Nanobody mutations against a PadR family transcriptional regulator

The nanobody covered a mostly helical surface of a PadR family transcriptional regulator from Frondihabitans sp. PhB188, where charged side chains lay among small residues and a few exposed aromatic rings. All structures and binding effects here were computed rather than measured, and may be mistaken.

Target sequence: MGGFGRGGDRSRRSRARPGNIRLVILALLGEAPSNGYALMKSIAERTDNAWQPSPGSMYPTLSQLVDNDLIHDTKSGGQQTFALTTEGATFEAAHTAEIDDAWNEARANTNPDGDEFLASALKLAGATKQFSFSATPEQRKAGRNKMDEARRALYSILAE

Starting nanobody: QVQLVESGGGLVQAGGSLRLSCAASGYFDFYIRDGWFRQAPGKEREGVAAMWRSSGSTLYADSVKGRFTISRDKGKNTVYLQMDSLKPEDTATYYCAAKYYVSRTTYSYQWGQGTQVTVSS

Folding the sequences together gives this model.
Amino acid sequence: MGGFGRGGDRSRRSRARPGNIRLVILALLGEAPSNGYALMKSIAERTDNAWQPSPGSMYPTLSQLVDNDLIHDTKSGGQQTFALTTEGATFEAAHTAEIDDAWNEARANTNPDGDEFLASALKLAGATKQFSFSATPEQRKAGRNKMDEARRALYSILAE
Amino acid sequence: QVQLVESGGGLVQAGGSLRLSCAASGYFDFYIRDGWFRQAPGKEREGVAAMWRSSGSTLYADSVKGRFTISRDKGKNTVYLQMDSLKPEDTATYYCAAKYYVSRTTYSYQWGQGTQVTVSS
Repeated sequence: MGGFGRGGDRSRRSRARPGNIRLVILALLGEAPSNGYALMKSIAERTDNAWQPSPGSMYPTLSQLVDNDLIHDTKSGGQQTFALTTEGATFEAAHTAEIDDAWNEARANTNPDGDEFLASALKLAGATKQFSFSATPEQRKAGRNKMDEARRALYSILAE
Repeated sequence: QVQLVESGGGLVQAGGSLRLSCAASGYFDFYIRDGWFRQAPGKEREGVAAMWRSSGSTLYADSVKGRFTISRDKGKNTVYLQMDSLKPEDTATYYCAAKYYVSRTTYSYQWGQGTQVTVSS
């Protein structure tokens, strides 16, 4: 390995399955401070129980996030409550697409007869919503063309 | 679409003050959090201050606590960063950002174009 550019597993860590719980914890704490129990409950509720993290996955992940200075333990009233640090807020802001993908992957697992196709459809729906809030008129025109192409392609596949 | 425009940057001597403004246009429903970030040359962008829309709770980087204050107007379409006791280390391009829901599991994070703050010794 010649040492040119950035090597190693950085892109792998951003795609890793264990990272999904970490990503959604940061997103939820980005809404409000919370505790481990409430975080587990929120993940289950938002994914219609397709993803029900256990204490055995939740609490080690929370400890890791504290150790990495992305969240901190507020220790409010003796109850363990967590909140974002500014580093955590920065990380969350830089990883919005990965956070959305983590949610959509979890929700797709509620449909066992079409999980991978449904996951792709939900990721596209999420991207479309983000696009519609941010796109310029020129980008909207290009995006519409791409969506029309995809729609026609699906019909062509079905006609085969 | 929501657009954010920063203003109020400039050159100031150490110990001085500046007030940055971030005006938002477009749709404001389902806002979660307003924030200020900064990026000095050769450094990564870092969070400076945040304020949650619903609770009014604030978060500050340790390097600016007690010197910077985030606030918003009662019309809810302009966010401010009051920067007092400025230091040369505060020199950076400052960006405002807003986080809001698109759906229960999809967020949008909108950024302004940035305004330069330069603090001379």

Numbering ran sequentially along each chain, without an antibody scheme. Each round mutated the reference, meaning the best design so far.

Round 1 checked Y109S in silico, and it looked like a binding downgrade. In CDR3, Y109 had rested against the target's A93. The variant could not be placed reliably, but serine was presumably too small to cover that patch of helix.

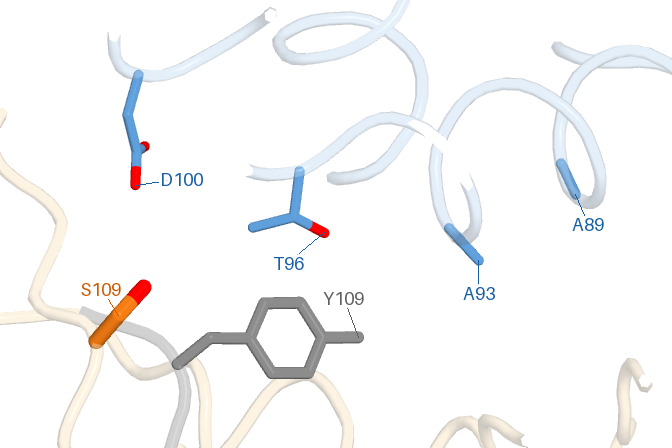
Y109S near target A89, A93, T96 and D100, with the old side chain gray, the new one orange and target residues blue. These views use one predicted model apiece and draw its polar contacts as dashes; the discussion ignores those that don't recur across predictions.

In round 2, the predicted binding outcome for T105I was a wash against the reference. This CDR3 threonine had leaned on the target's R46 and W103. Isoleucine kept the branched shape without the hydroxyl, though an uncertain pose left its contacts unknown.

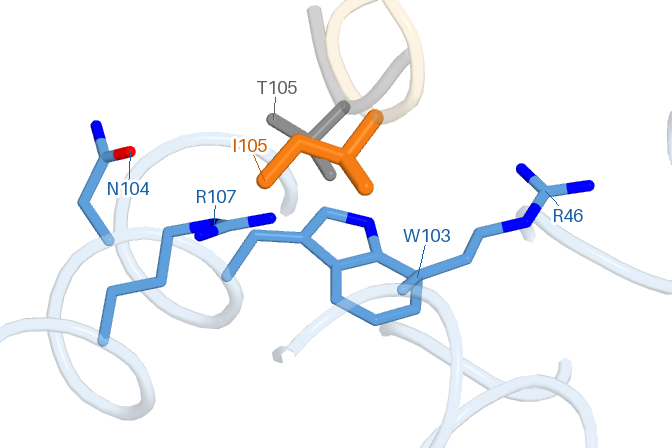
T105I with target R46, W103, N104 and R107.

The round 3 variant, R33N with S103W, was predicted to bind less strongly. R33 in CDR1 had hydrogen-bonded to the target's G30 backbone and formed a salt bridge with E92, while S103 in CDR3 only grazed target K129. Lost charge or added bulk could have been responsible; the paired mutations gave no dependable pose.

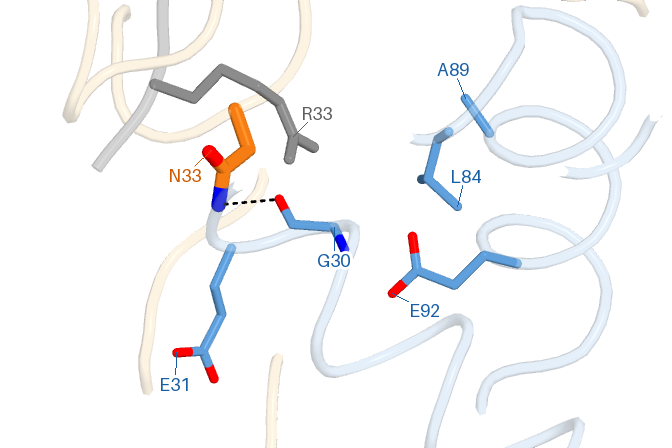
R33N with target G30, E31, L84, A89 and E92.

Round 4 tested R104Y, which came out as a predicted downgrade. R104 in CDR3 had lain against the target's R46 and hydrogen-bonded to it through its own backbone. A rigid ring may have fitted poorly there, although the variant's placement was unresolved.

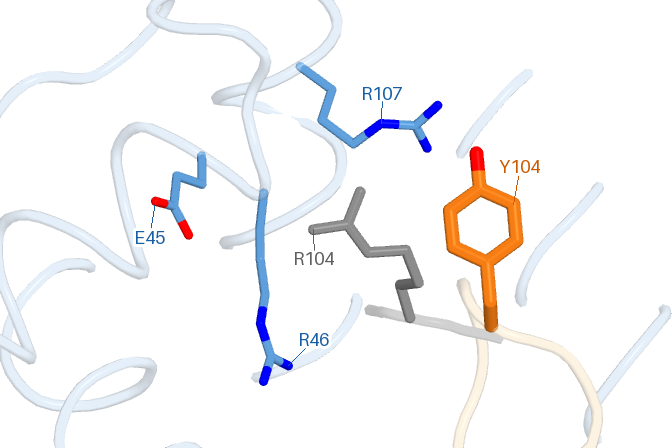
R104Y laid onto the earlier design's pose, with target E45, R46 and R107.

For W52M with V102Q in round 5, the computed outcome was a loss. W52 in CDR2 had hydrogen-bonded to the backbone of target G30 and E31, which methionine's side chain could not do. V102 in CDR3 had sat against target K129 and F133, a greasy contact perhaps less suited to glutamine. No trustworthy pose emerged, and neither mutation could be blamed alone.

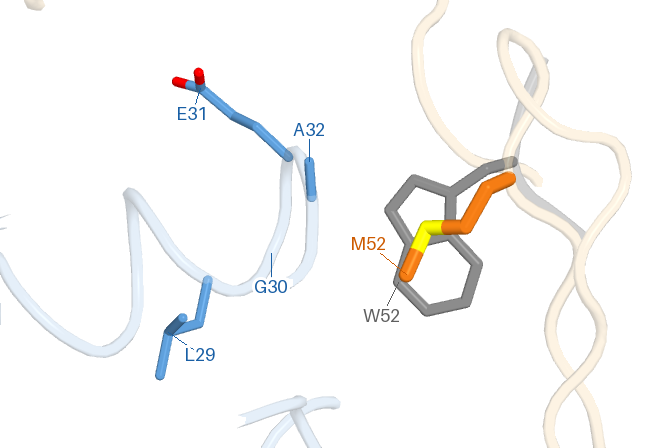
W52M with target L29, G30, E31 and A32.

In round 6, the I32V variant probably bound less strongly, according to the prediction. This CDR1 isoleucine had only brushed the target's G30 and E31, and valine's position was uncertain. So faint a contact did not explain the loss.

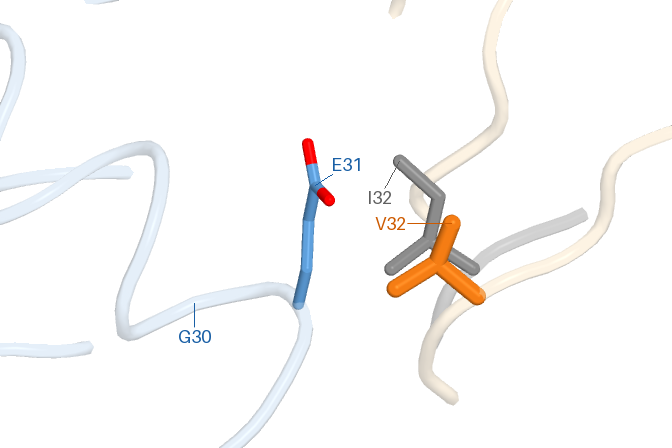
I32V with target G30 and E31.

Round 7 checked Q110N, and the modelled binding looked unchanged. The CDR3 glutamine had just reached the target's S134, and the shorter asparagine held no lasting contact. Apparently little depended on that touch. The starting design remained the reference.

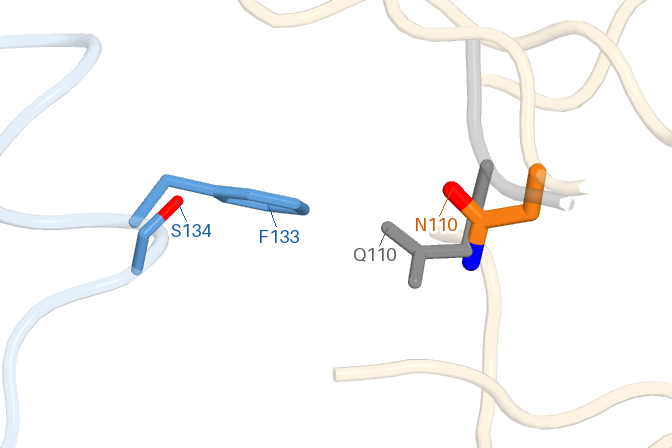
Q110N with target F133 and S134.

In round 8, the predicted outcome for W52Y was a large gain. Tryptophan had hydrogen-bonded to the target backbone at G30 and E31. Tyrosine bonded instead to the backbone of L29 and L84, and lay along G30, E31, A32 and P33. Elsewhere, binder L59 met target L84, binder K99 bonded to the target's A27 backbone, and binder Y109 bonded to target E92. A slimmer ring tipped with a hydroxyl, both features that methionine lacked, seemed to seat the nanobody better. W52Y was carried forward.

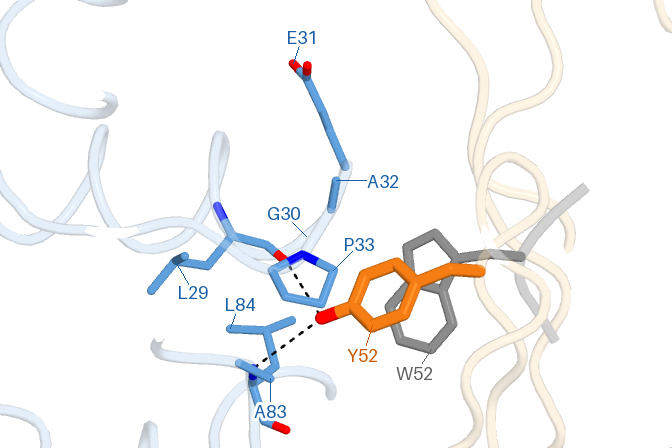
W52Y with target L29, G30, E31, A32, P33, A83 and L84.

The F28I variant of round 9 was expected to bind about as strongly as the reference. Neither side chain at this CDR1 position kept in touch with the target, consistent with that result. F28 stayed.

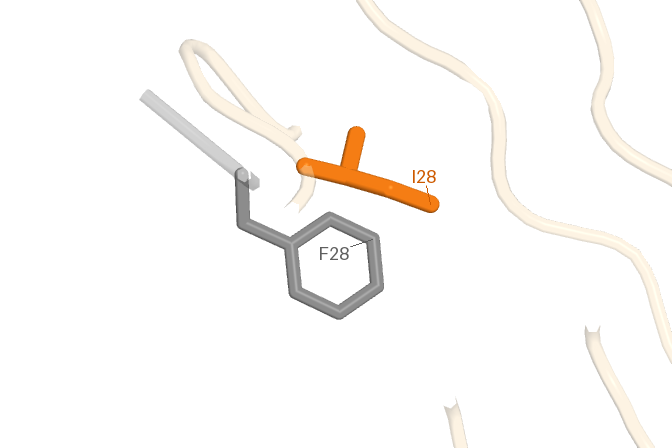
F28I, with no target residue close enough to draw.

Round 10 tried L59N, which looked like a downgrade in silico. The CDR2 leucine had rested on the target's L84 and T86. Asparagine shifted to T85 and hydrogen-bonded to the T86 backbone. That bond apparently failed to repay the lost hydrophobic contact with L84, and leucine was retained.

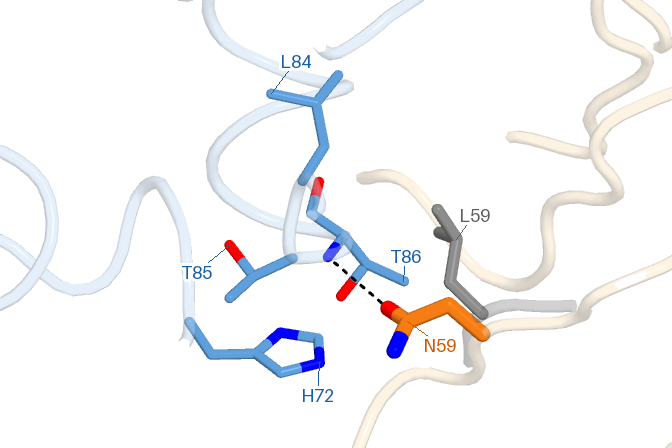
L59N with target H72, L84, T85 and T86.

For Y31I in round 11, the computed binding outcome was a gain. Neither residue at this CDR1 position engaged the target consistently, so contacts offered no explanation; an effect on loop shape was only a possibility. Y31I joined the reference.

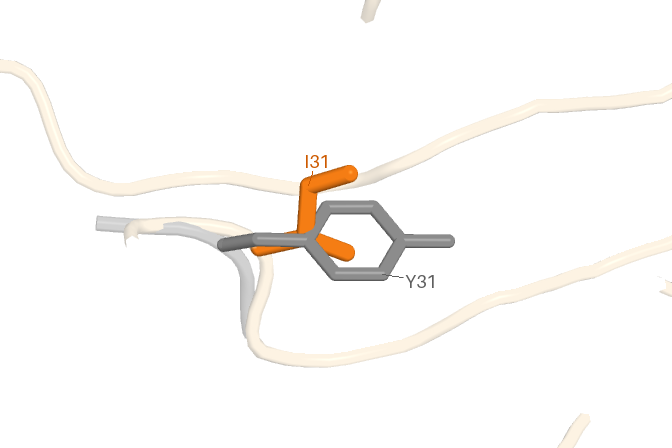
Y31I, with no target residue close enough to draw.

The Y101K variant of round 12 was predicted to bind more strongly. In CDR3, tyrosine had lain against the target's E31 and hydrogen-bonded to it. Lysine stayed against E31 and formed a salt bridge, which plausibly outweighed its closeness to the target's positive R46. Binder Y107 also gained contact with target I99 and a backbone hydrogen bond to D100, while binder T105 and Y109 let go of target R46 and T96, respectively. Y101K was kept.

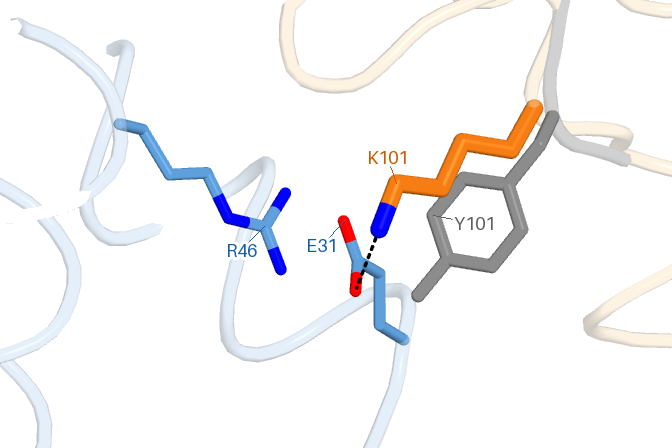
Y101K with target E31 and R46.

Round 13 checked K99L, and it came out as a predicted wash. The CDR3 lysine had pressed against the target's E92 and formed a salt bridge, whereas leucine only skimmed G30 and E92. Binder Y107 traded target I99 and D100 for a backbone hydrogen bond to Q130, and binder Y109 regained target T96. Either these shifts compensated or the bridge contributed little. K99 stayed.

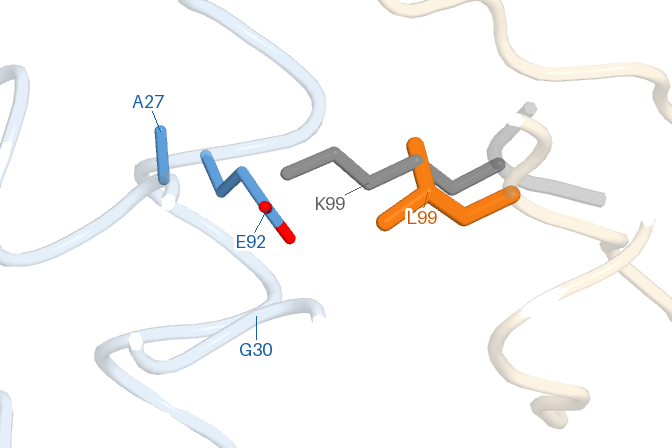
K99L with target A27, G30 and E92.

In round 14, the modelled outcome for R104N was about even. Asparagine preserved the backbone hydrogen bond and the contact with target R46, but lost the salt bridge that arginine by then made with target D48. Together with R104Y, this suggested that fit beside R46 mattered more than charge. R104 remained.

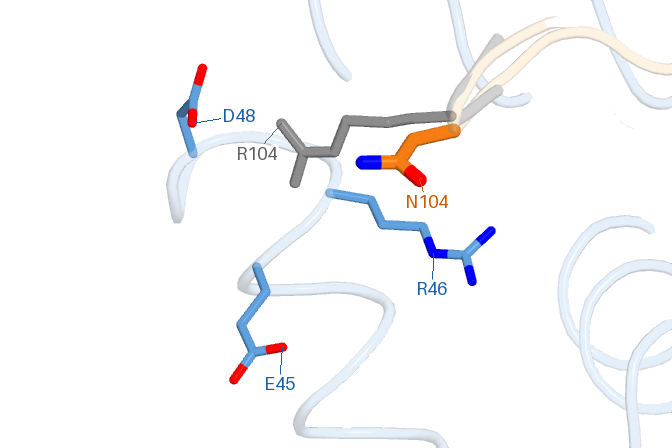
R104N with target E45, R46 and D48.

The S108D variant of round 15 was expected to bind as strongly as the reference. The CDR3 serine had lightly touched the target's Q130 and S134, while aspartate found no stable partner. Binder V102 picked up target L122 and K123, but binder Y100 left target F133, and binder Y107 left target I99 and D100. These changes may have cancelled out, and S108D was not kept.

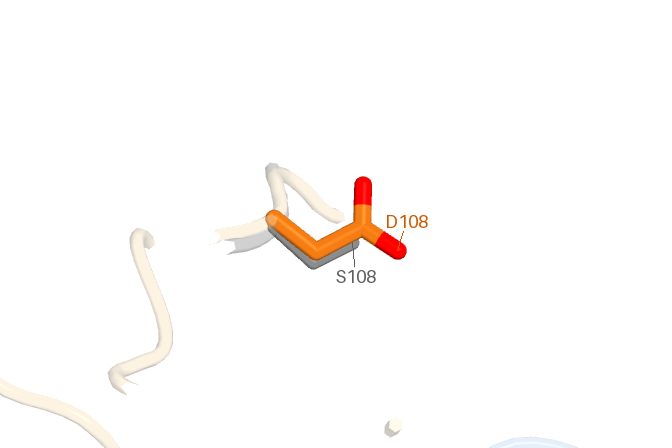
S108D, with the old binder laid onto the new pose and no target residue close enough to draw.

Round 16 checked S55D with Y100V, and the pair looked like a binding upgrade in silico. In CDR2, aspartate settled against the target's P33, which serine had scarcely reached. In CDR3, valine kept the contact tyrosine had made with target F133, suggesting that a small hydrophobic group sufficed. Binder Y109 also came to rest on target E92. Credit could not be divided between the mutations, and both were kept.

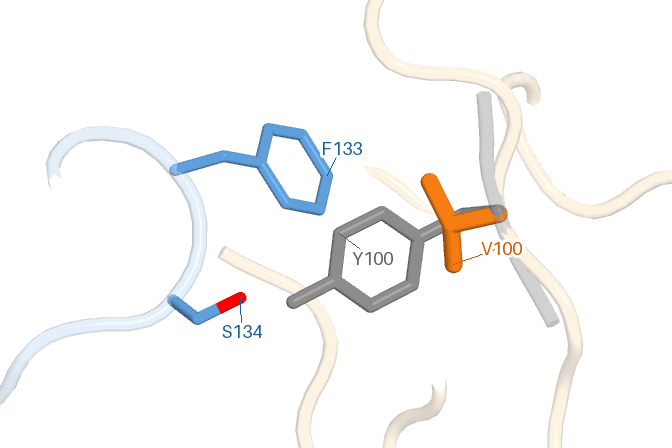
Y100V with target F133 and S134.

The best design overall carried Y31I, W52Y, S55D, Y100V and Y101K. It was predicted to bind far better than the starting nanobody, with a confidently modelled interface.

Final nanobody: QVQLVESGGGLVQAGGSLRLSCAASGYFDFIIRDGWFRQAPGKEREGVAAMYRSDGSTLYADSVKGRFTISRDKGKNTVYLQMDSLKPEDTATYYCAAKVKVSRTTYSYQWGQGTQVTVSS

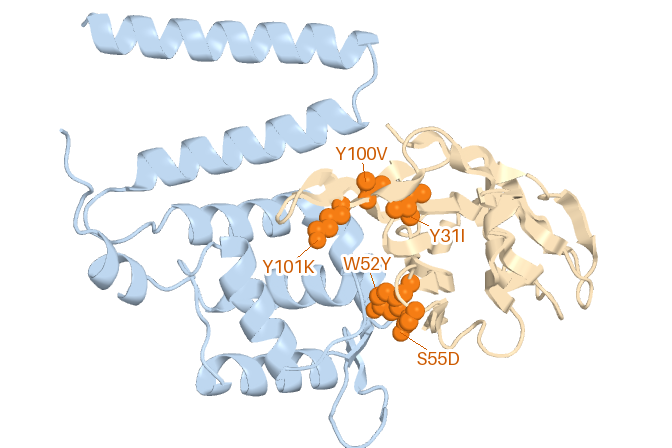
The whole final complex, with the target pale blue, the binder pale orange and side chains that differ from the start as orange spheres.

For this target, the predictions favored above all a tyrosine at binder position 52, lying along target G30 to P33 and hydrogen-bonding to the L29 and L84 backbone. They also favored lysine at 101 opposite target E31, hydrophobic leucine at 59 against target L84, and tyrosine at 109 over target E92 and A93. Valines at 100 and 102 covered target F133, binder R33 paired with target E92, and binder Y107 bonded to target E31, R46 and D100, though no single mutation isolated these contributions. Positive charge at 99 and 104 appeared individually dispensable. Isoleucine was preferred to tyrosine at 31 and to valine at 32, for unclear reasons. The predictions argued against serine at 109, asparagine at 59 and tyrosine at 104, and against the pairs R33N with S103W and W52M with V102Q.